Reshaping a minibinder against a Flavobacteriales DUF721 protein

The target is a DUF721 domain-containing protein from Flavobacteriales, possibly a single domain of it. Its site combines hydrophobic and charged side chains, mostly on helices, with some on loops and a strand.

Target sequence: MRSQEKSIGEILKLMTREYGMELKLLQAQAIDAWYSEVPPVFKEHISEVFMLERKLIVRLDDDVLRHELHYHRSTLVERINGHLDRPLVQEIILK

Starting binder, 64 residues with two helices: MSKKAKRQQEKPKTYLELYKGFMAKAEDVRDLYNDGIITYDEAVEQLKQHADQAQKDTDELYAQ

Predicted complex (target, then binder):
């Protein structure tokens, strides 16, 4: 048996980091957390949600709701990051 | 111009679905190794193949 053999779990962990899966997983979890935290009234007006690095990009089709949501961005960032194993979201960009 | 609603063999539509599929396959490989059905080298190669496929699926998900 070779002295350098790693456990299958260690290999899996190295591969998930090498393929960037940890970052993409956190980004996907942040989007899910966004939908769990936003009041239902906003969901009908959200046309697009995605992550760009550490920015959560949200497009809304209603100017009043977009303006209202703007005032809650800091609280939402904190709540979204509270759903994650580690904080990812630095800011929410409303378009 | 709606997204196609056809059943496409249940390909993942989000990264979370893609990741869950990859992890399920990785757990199967680990179980096969722990049960002595495959060797260490076979398990590593299978994990690599699953990761390569997950990367291809990721590229398709985000390129469109």
């Amino acid at each position: 048996m070779r002295s350098q053999e790693k456990s299958i779990g260690e290999i899996l962990k190295l591969m998930t980091r090498e393929y960037g899966m940890e970052l993409k997983l956190l980004q996907a979890q942040a989007i899910d957390a966004w939908y769990s935290e936003v009041p239902p009234v906003f969901k009908e007006h959200i046309s697009e949600v995605f992550m760009l690095e550490r920015k959560l990009i949200v497009r809304l089709d209603d100017d009043v709701l977009r303006h209202e949501l703007h005032y809650h961005r800091s609280t939402l960032v904190e709540r979204i990051n509270g759903h994650l194993d580690r904080p990812l979201v630095q800011e929410i960009i409303l378009k | 111009m709606s997204k196609k609603a056809k059943r496409q063999q249940e390909k993942p539509k989000t990264y979370l679905e893609l990741y869950k599929g990859f992890m399920a396959k990785a757990e199967d490989v680990r179980d096969l190794y722990n049960d002595g059905i495959i060797t260490y080298d076979e398990a590593v190669e299978q994990l690599k193949q699953h990761a390569d496929q997950a990367q291809k699926d990721t590229d398709e998900l985000y390129a469109q």

The starting binder lies along target Ile8, Ile11, Leu12, Met15, Tyr19, Met21, Lys24, Leu25 and Ala28. All structures and outcomes here are computed predictions, and none is measured by experiment. Each step alters the best design so far, called the reference.

What happens when binder Tyr19 to Phe and Tyr33 to His are made together? The pair comes out far ahead in the prediction and becomes the reference. Both positions lie in the first helix and keep their partners: target Met21 and Leu25 for position 19, and target Ile8 for position 33. Dropping a hydroxyl may suit the nonpolar surroundings of Phe19, but the contacts do not explain so large a gain, and neither substitution can be credited alone.

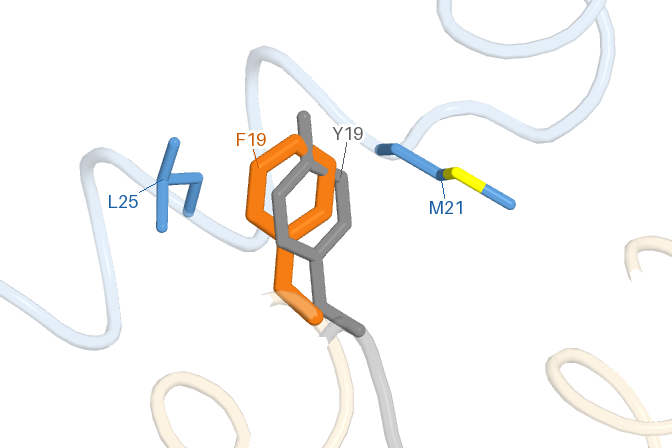
Binder Tyr19 to Phe beside target Met21 and Leu25, with the old side chain gray, the new one orange and target residues blue. Throughout, dashed lines are the polar contacts of just the one model drawn; the text goes by what most predictions agree on, which may be fewer bonds.

How does Thr58 to Glu, in the binder's second helix, fare? It is far inferior by the score, and the reference stands. Thr58 rests against target Lys24, so a glutamate might seem to offer a salt bridge, yet the variant cannot be placed reliably on the target. A longer, charged side chain may fit poorly here, though there are no new contacts to confirm it.

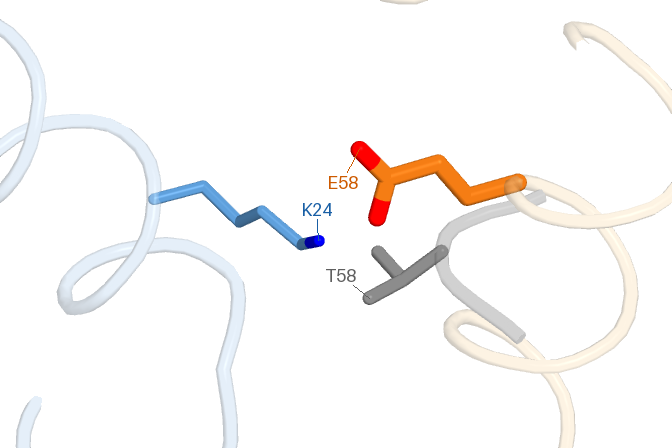
Binder Thr58 to Glu, shown with target Lys24.

What does Ala51 to Trp do in the same helix? It is computed to be strongly unfavorable and is discarded. Ala51 sits against target Tyr19, whereas the tryptophan variant has no dependable modelled position. A likely inference is that a space suited to a methyl group cannot take an indole ring.

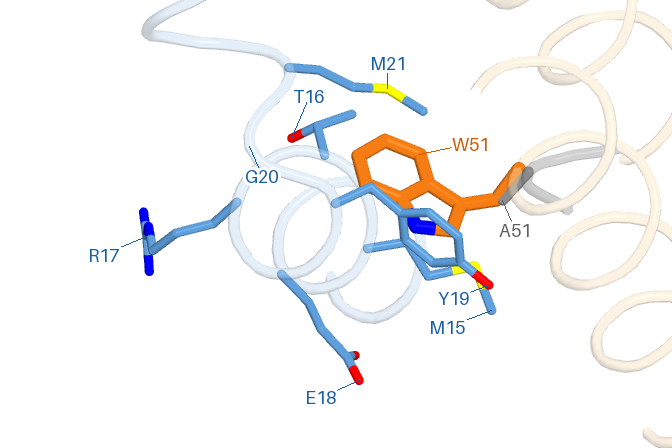
Binder Ala51 to Trp, laid onto the earlier design's pose, near target Met15, Tyr19, Met21 and their neighbors.

And Tyr62 to Trp, near the binder's C terminus? This step falls far behind in the prediction, so Tyr62 stays. The tyrosine only grazes target Lys24, yet with tryptophan the arrangement of the complex becomes uncertain. The larger ring may be hard to accommodate, but so light a contact does not explain the size of the loss.

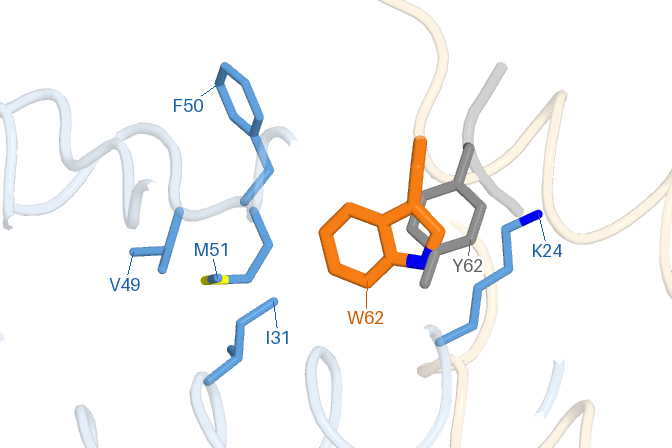
Binder Tyr62 to Trp, with target Lys24, Ile31, Val49, Phe50 and Met51.

What follows from Leu16 to Lys in the binder's first helix? The variant is superior by the score and becomes the reference. Leu16 merely brushes target Leu25 and Ala28. Lys16 lies against target Ala28 and Gln29 and forms a salt bridge with target Asp32. Lysine offers a hydrocarbon stem for packing and a positive tip for the acid, which plausibly helps in this design.

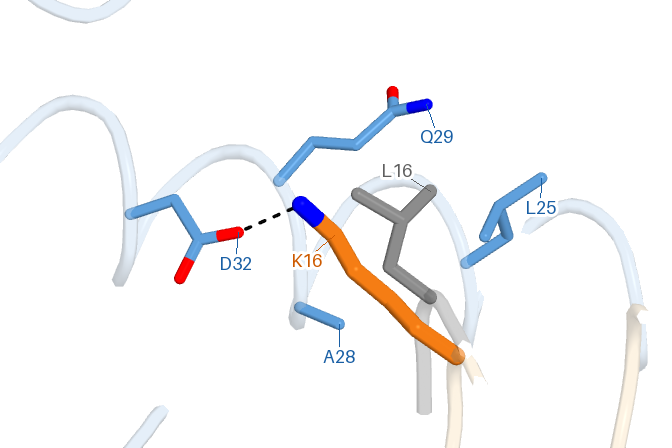
Binder Leu16 to Lys among target Leu25, Ala28, Gln29 and Asp32.

How does Arg30 to Leu, farther along that helix, compare? It comes out behind, and Arg30 is retained. Either side chain contacts target Ile8. Elsewhere, binder Leu47 gains contact with target Leu12, while binder Tyr62 loses target Lys24. Arginine's long stem may already supply the packing that Ile8 needs, and the distant changes suggest that leucine shifts how the binder sits.

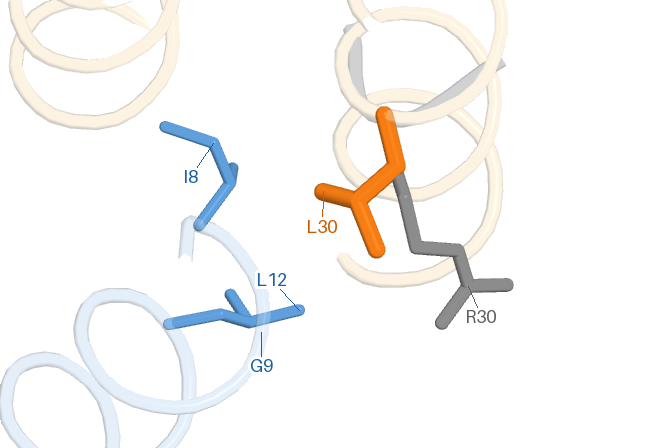
Binder Arg30 to Leu near target Ile8, Gly9 and Leu12.

What is the effect of Pro12 to Ala in the binder's first helix? It is computed to be strongly favorable and is carried into the new reference. Pro12 has no persistent contact with the target, whereas Ala12 nestles against target Ala28 and Ile31. The binder's N terminus also engages: Met1 meets target Tyr35, and Ser2 makes a backbone-to-backbone hydrogen bond with target Ile46 and another hydrogen bond to the backbone of target Ser47. Binder Lys16 gives up target Gln29. Proline lacks the amide hydrogen a regular helix uses, so alanine probably lets this segment form a better helix and reach more of the target.

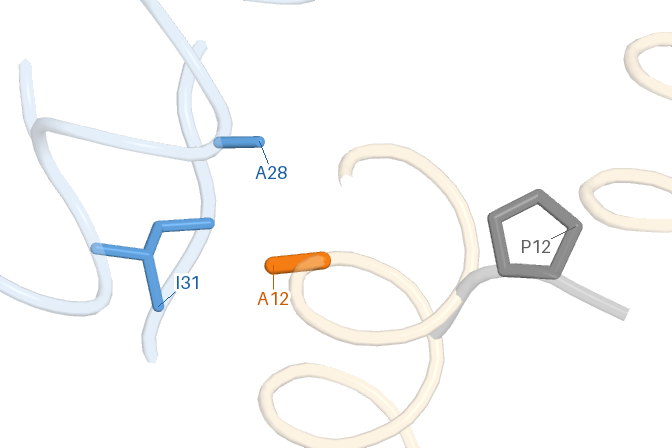
Binder Pro12 to Ala beside target Ala28 and Ile31, with the old binder laid onto the new pose.

Where does Ala43 to Leu, in the binder's second helix, leave the design? It is about level by the score, and the reference is kept. Ala43 sits against target Ile8, while leucine only skims target Ile8 and Ile11. Binder Tyr40 trades target Ile8 for Ile11, and binder Leu47 and Ala51 pick up target Ile8 and Met15, respectively, as binder His33 and Lys48 lose them. The extra bulk seems to redistribute packing without improving it.

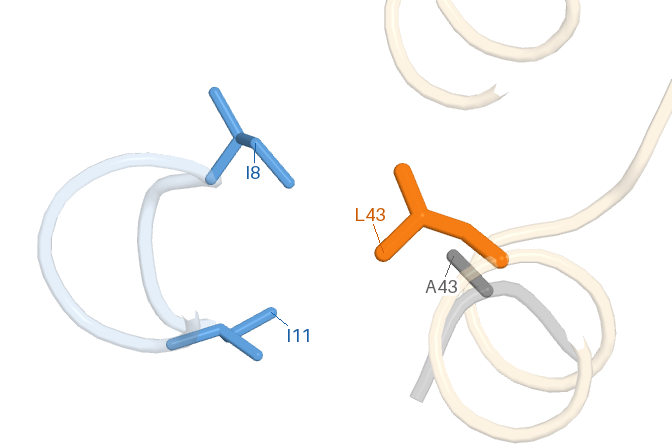
Binder Ala43 to Leu next to target Ile8 and Ile11.

What comes of pairing Tyr15 to Met in the binder's first helix with Val44 to Arg in its second? The pair is far inferior by the score and is dropped. Methionine keeps the contacts with target Lys24 and Leu25 and adds Ala28, but cannot make tyrosine's hydrogen bond to the backbone of target Met21. Arg44 lies against target Ile11, where valine had lightly touched Ile8. Binder Phe19 exchanges target Met21 for Thr16, and binder Gln8 and Tyr40 gain target Val49 and Ile11. The lost hydrogen bond or the new charge beside a hydrophobic patch could be responsible, and this step cannot separate them.

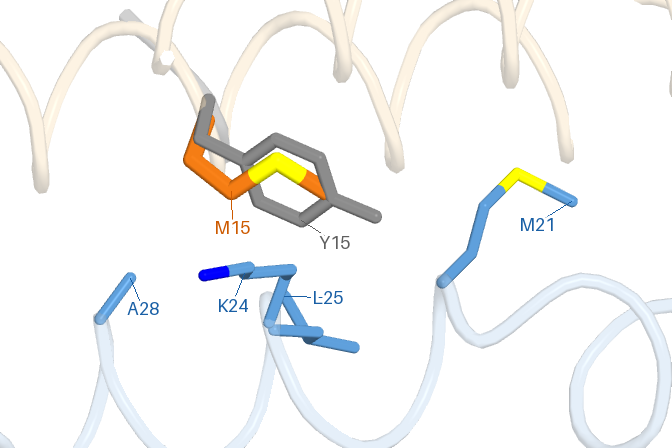
Binder Tyr15 to Met among target Met21, Lys24, Leu25 and Ala28.

What about Asn34 to Asp in the binder's first helix? The prediction is essentially unchanged, as is the reference. Neither residue holds a contact with the target, which probably explains why the added charge matters little.

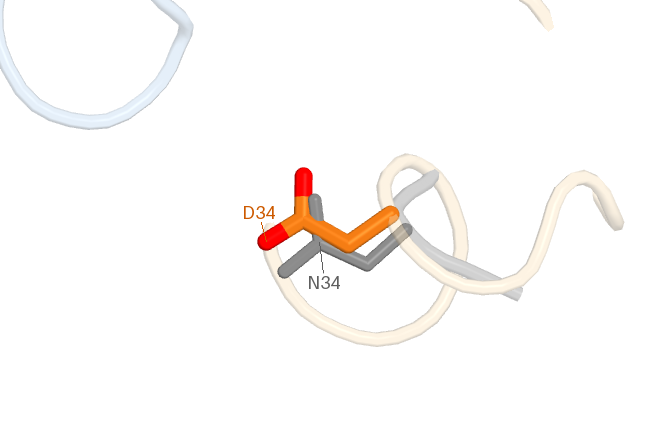
Binder Asn34 to Asp, with no target residue close enough to draw.

How do Lys4 to Leu and Ala26 to Ser, both in the binder's first helix, fare together? They are computed to be roughly neutral and are not adopted. Leu4 still touches target Glu48 but loses lysine's salt bridge to it, and Ser26 meets target Leu12 as alanine does. The salt bridge may be dispensable, although opposing effects of the two substitutions could also cancel.

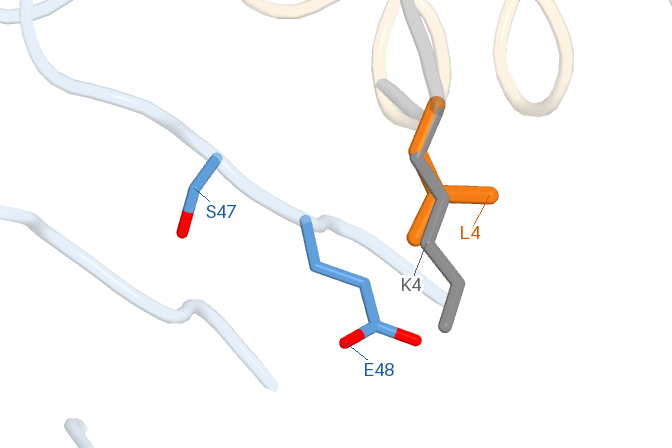
Binder Lys4 to Leu beside target Ser47 and Glu48.

What does binder Tyr62 to Arg bring? It comes out behind the reference in the prediction and is set aside. In this reference the tyrosine ring lies against target Lys24, and arginine instead puts a positive charge near that lysine. Repulsion is a reasonable explanation here, while the earlier loss with uncharged tryptophan suggests that shape matters too.

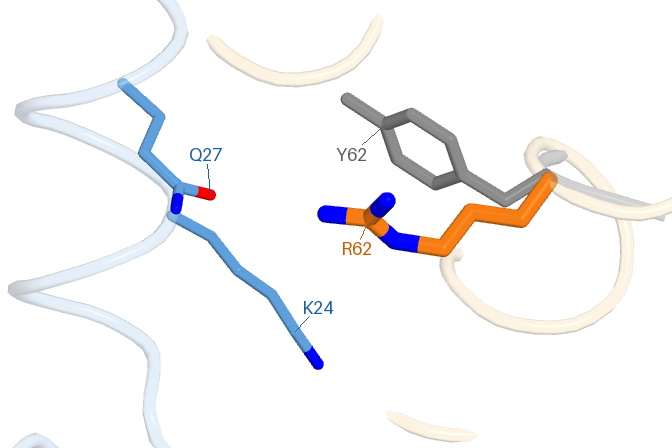
Binder Tyr62 to Arg near target Lys24 and Gln27.

How does the design respond to Glu45 to Ala in the binder's second helix? The two versions are about even by the score, so Glu45 remains. Neither side chain engages the target consistently, and the position appears to contribute little to the interface.

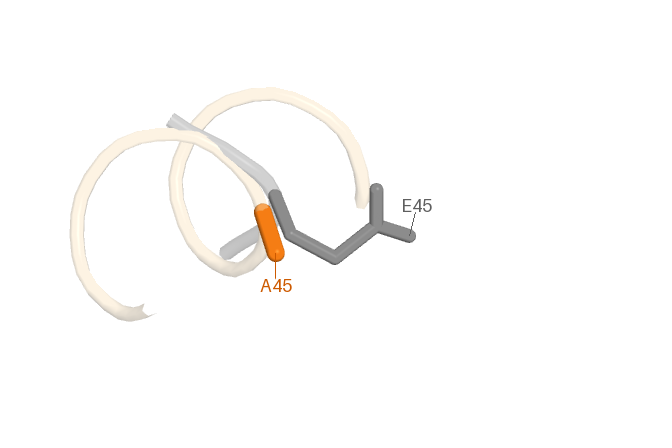
Binder Glu45 to Ala, with no target residue near enough to be shown.

What results from Ala5 to Met, early in the binder's first helix? It is computed to be unfavorable, and the reference holds. Ala5 touches target Ile46, while methionine reaches target Tyr35, Ile46 and Val49 and adds a backbone hydrogen bond to Tyr35. However, binder Ser2 loses its backbone hydrogen bond with target Ile46 and its packing against Ser47, and binder Gln8 loses its hydrogen bond to target Glu48. The larger side chain seems to win its contacts by displacing more useful ones.

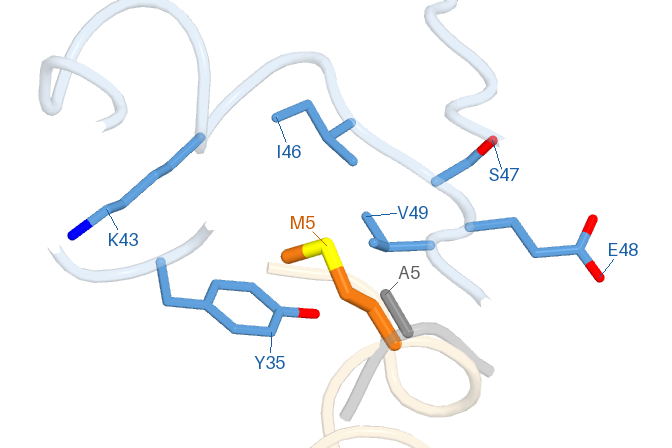
Binder Ala5 to Met with target Tyr35, Lys43 and Ile46 through Val49.

What happens with binder Lys16 to Leu, which restores the starting residue? It finishes about level in the prediction, and Lys16 stays. The salt bridge to target Asp32 disappears, but leucine now lies against target Ala28, Gln29 and Asp32, and binder Tyr15 gains target Ala28. Lysine's earlier advantage arose with proline at binder position 12. With alanine there, the helix may sit so that leucine's packing makes up for the missing charge pair.

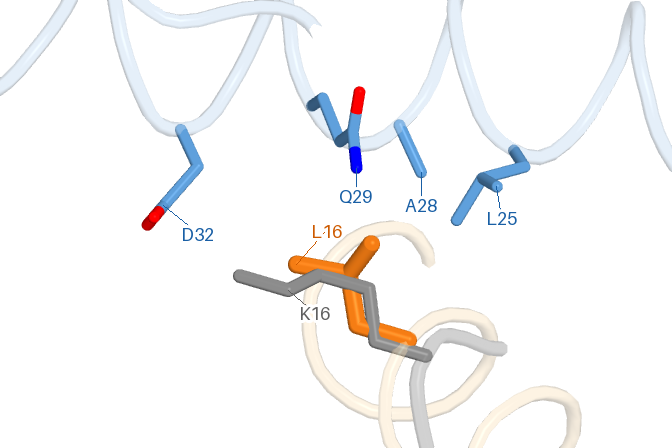
Binder Lys16 to Leu among target Leu25, Ala28, Gln29 and Asp32.

How does Asp52 to Glu, in the binder's second helix, turn out? It is computed to make little difference and is not kept. Aspartate's hydrogen bond to target Tyr19 gives way to packing against the same residue, and binder Lys48 loses target Met15. The longer acid apparently offers a comparable way of meeting that tyrosine.

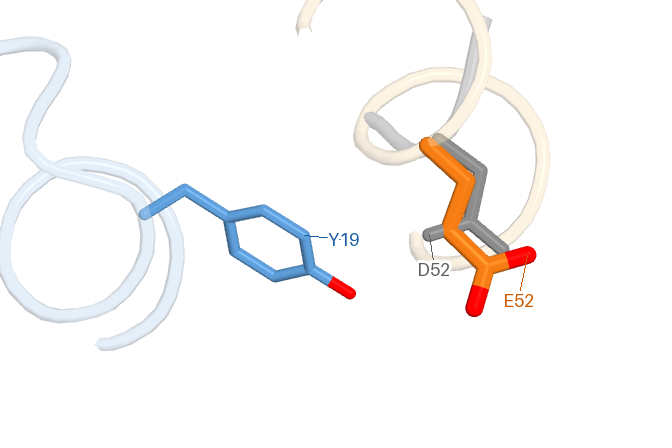
Binder Asp52 to Glu beside target Tyr19.

The best design overall carries Pro12 to Ala, Leu16 to Lys, Tyr19 to Phe and Tyr33 to His. It is far superior to the start by the score, and its interface is predicted with confidence.

Final binder sequence: MSKKAKRQQEKAKTYKELFKGFMAKAEDVRDLHNDGIITYDEAVEQLKQHADQAQKDTDELYAQ

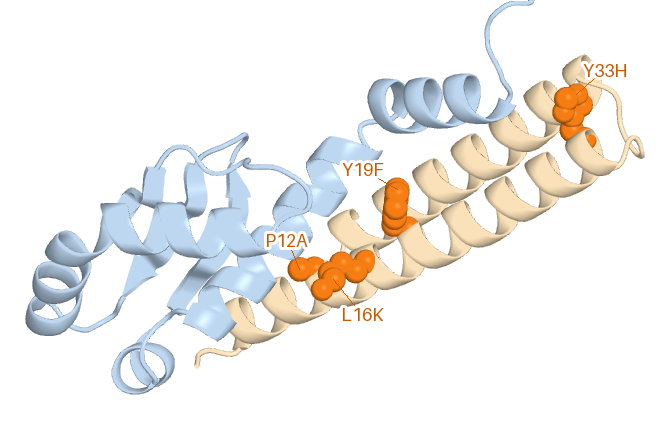
The whole final complex, with the target pale blue, the binder pale orange and side chains that differ from the start as orange spheres.

Against this target, the predictions favor a binder that covers the hydrophobic surface of the helices. Binder Phe19, Phe22, Met23 and Ala26 supply nonpolar contacts across target Leu12, Met21 and Leu25. Binder Arg30, His33, Tyr40 and Ala43 surround target Ile8, and binder Leu47 and Lys48 cover target Met15. Phe19 and His33 are supported only as a pair, as is keeping Tyr15 with Val44. The predictions also favor small, helix-friendly alanines at binder positions 5 and 12, with the N terminus hydrogen bonded to target Ile46 and Ser47. Once Ala12 is present, either lysine or leucine serves at position 16.

Along the binder's second helix, the predictions prefer small Ala51 against target Tyr19, and uncharged Thr58 and Tyr62 against target Lys24. Binder positions 34, 43, 45 and 52 tolerate the substitutions tried, without gain. The choices the predictions disfavor in the binder are proline at 12, methionine at 5, leucine at 30, glutamate at 58, tryptophan at 51 or 62, and a positively charged arginine at 62 beside target Lys24.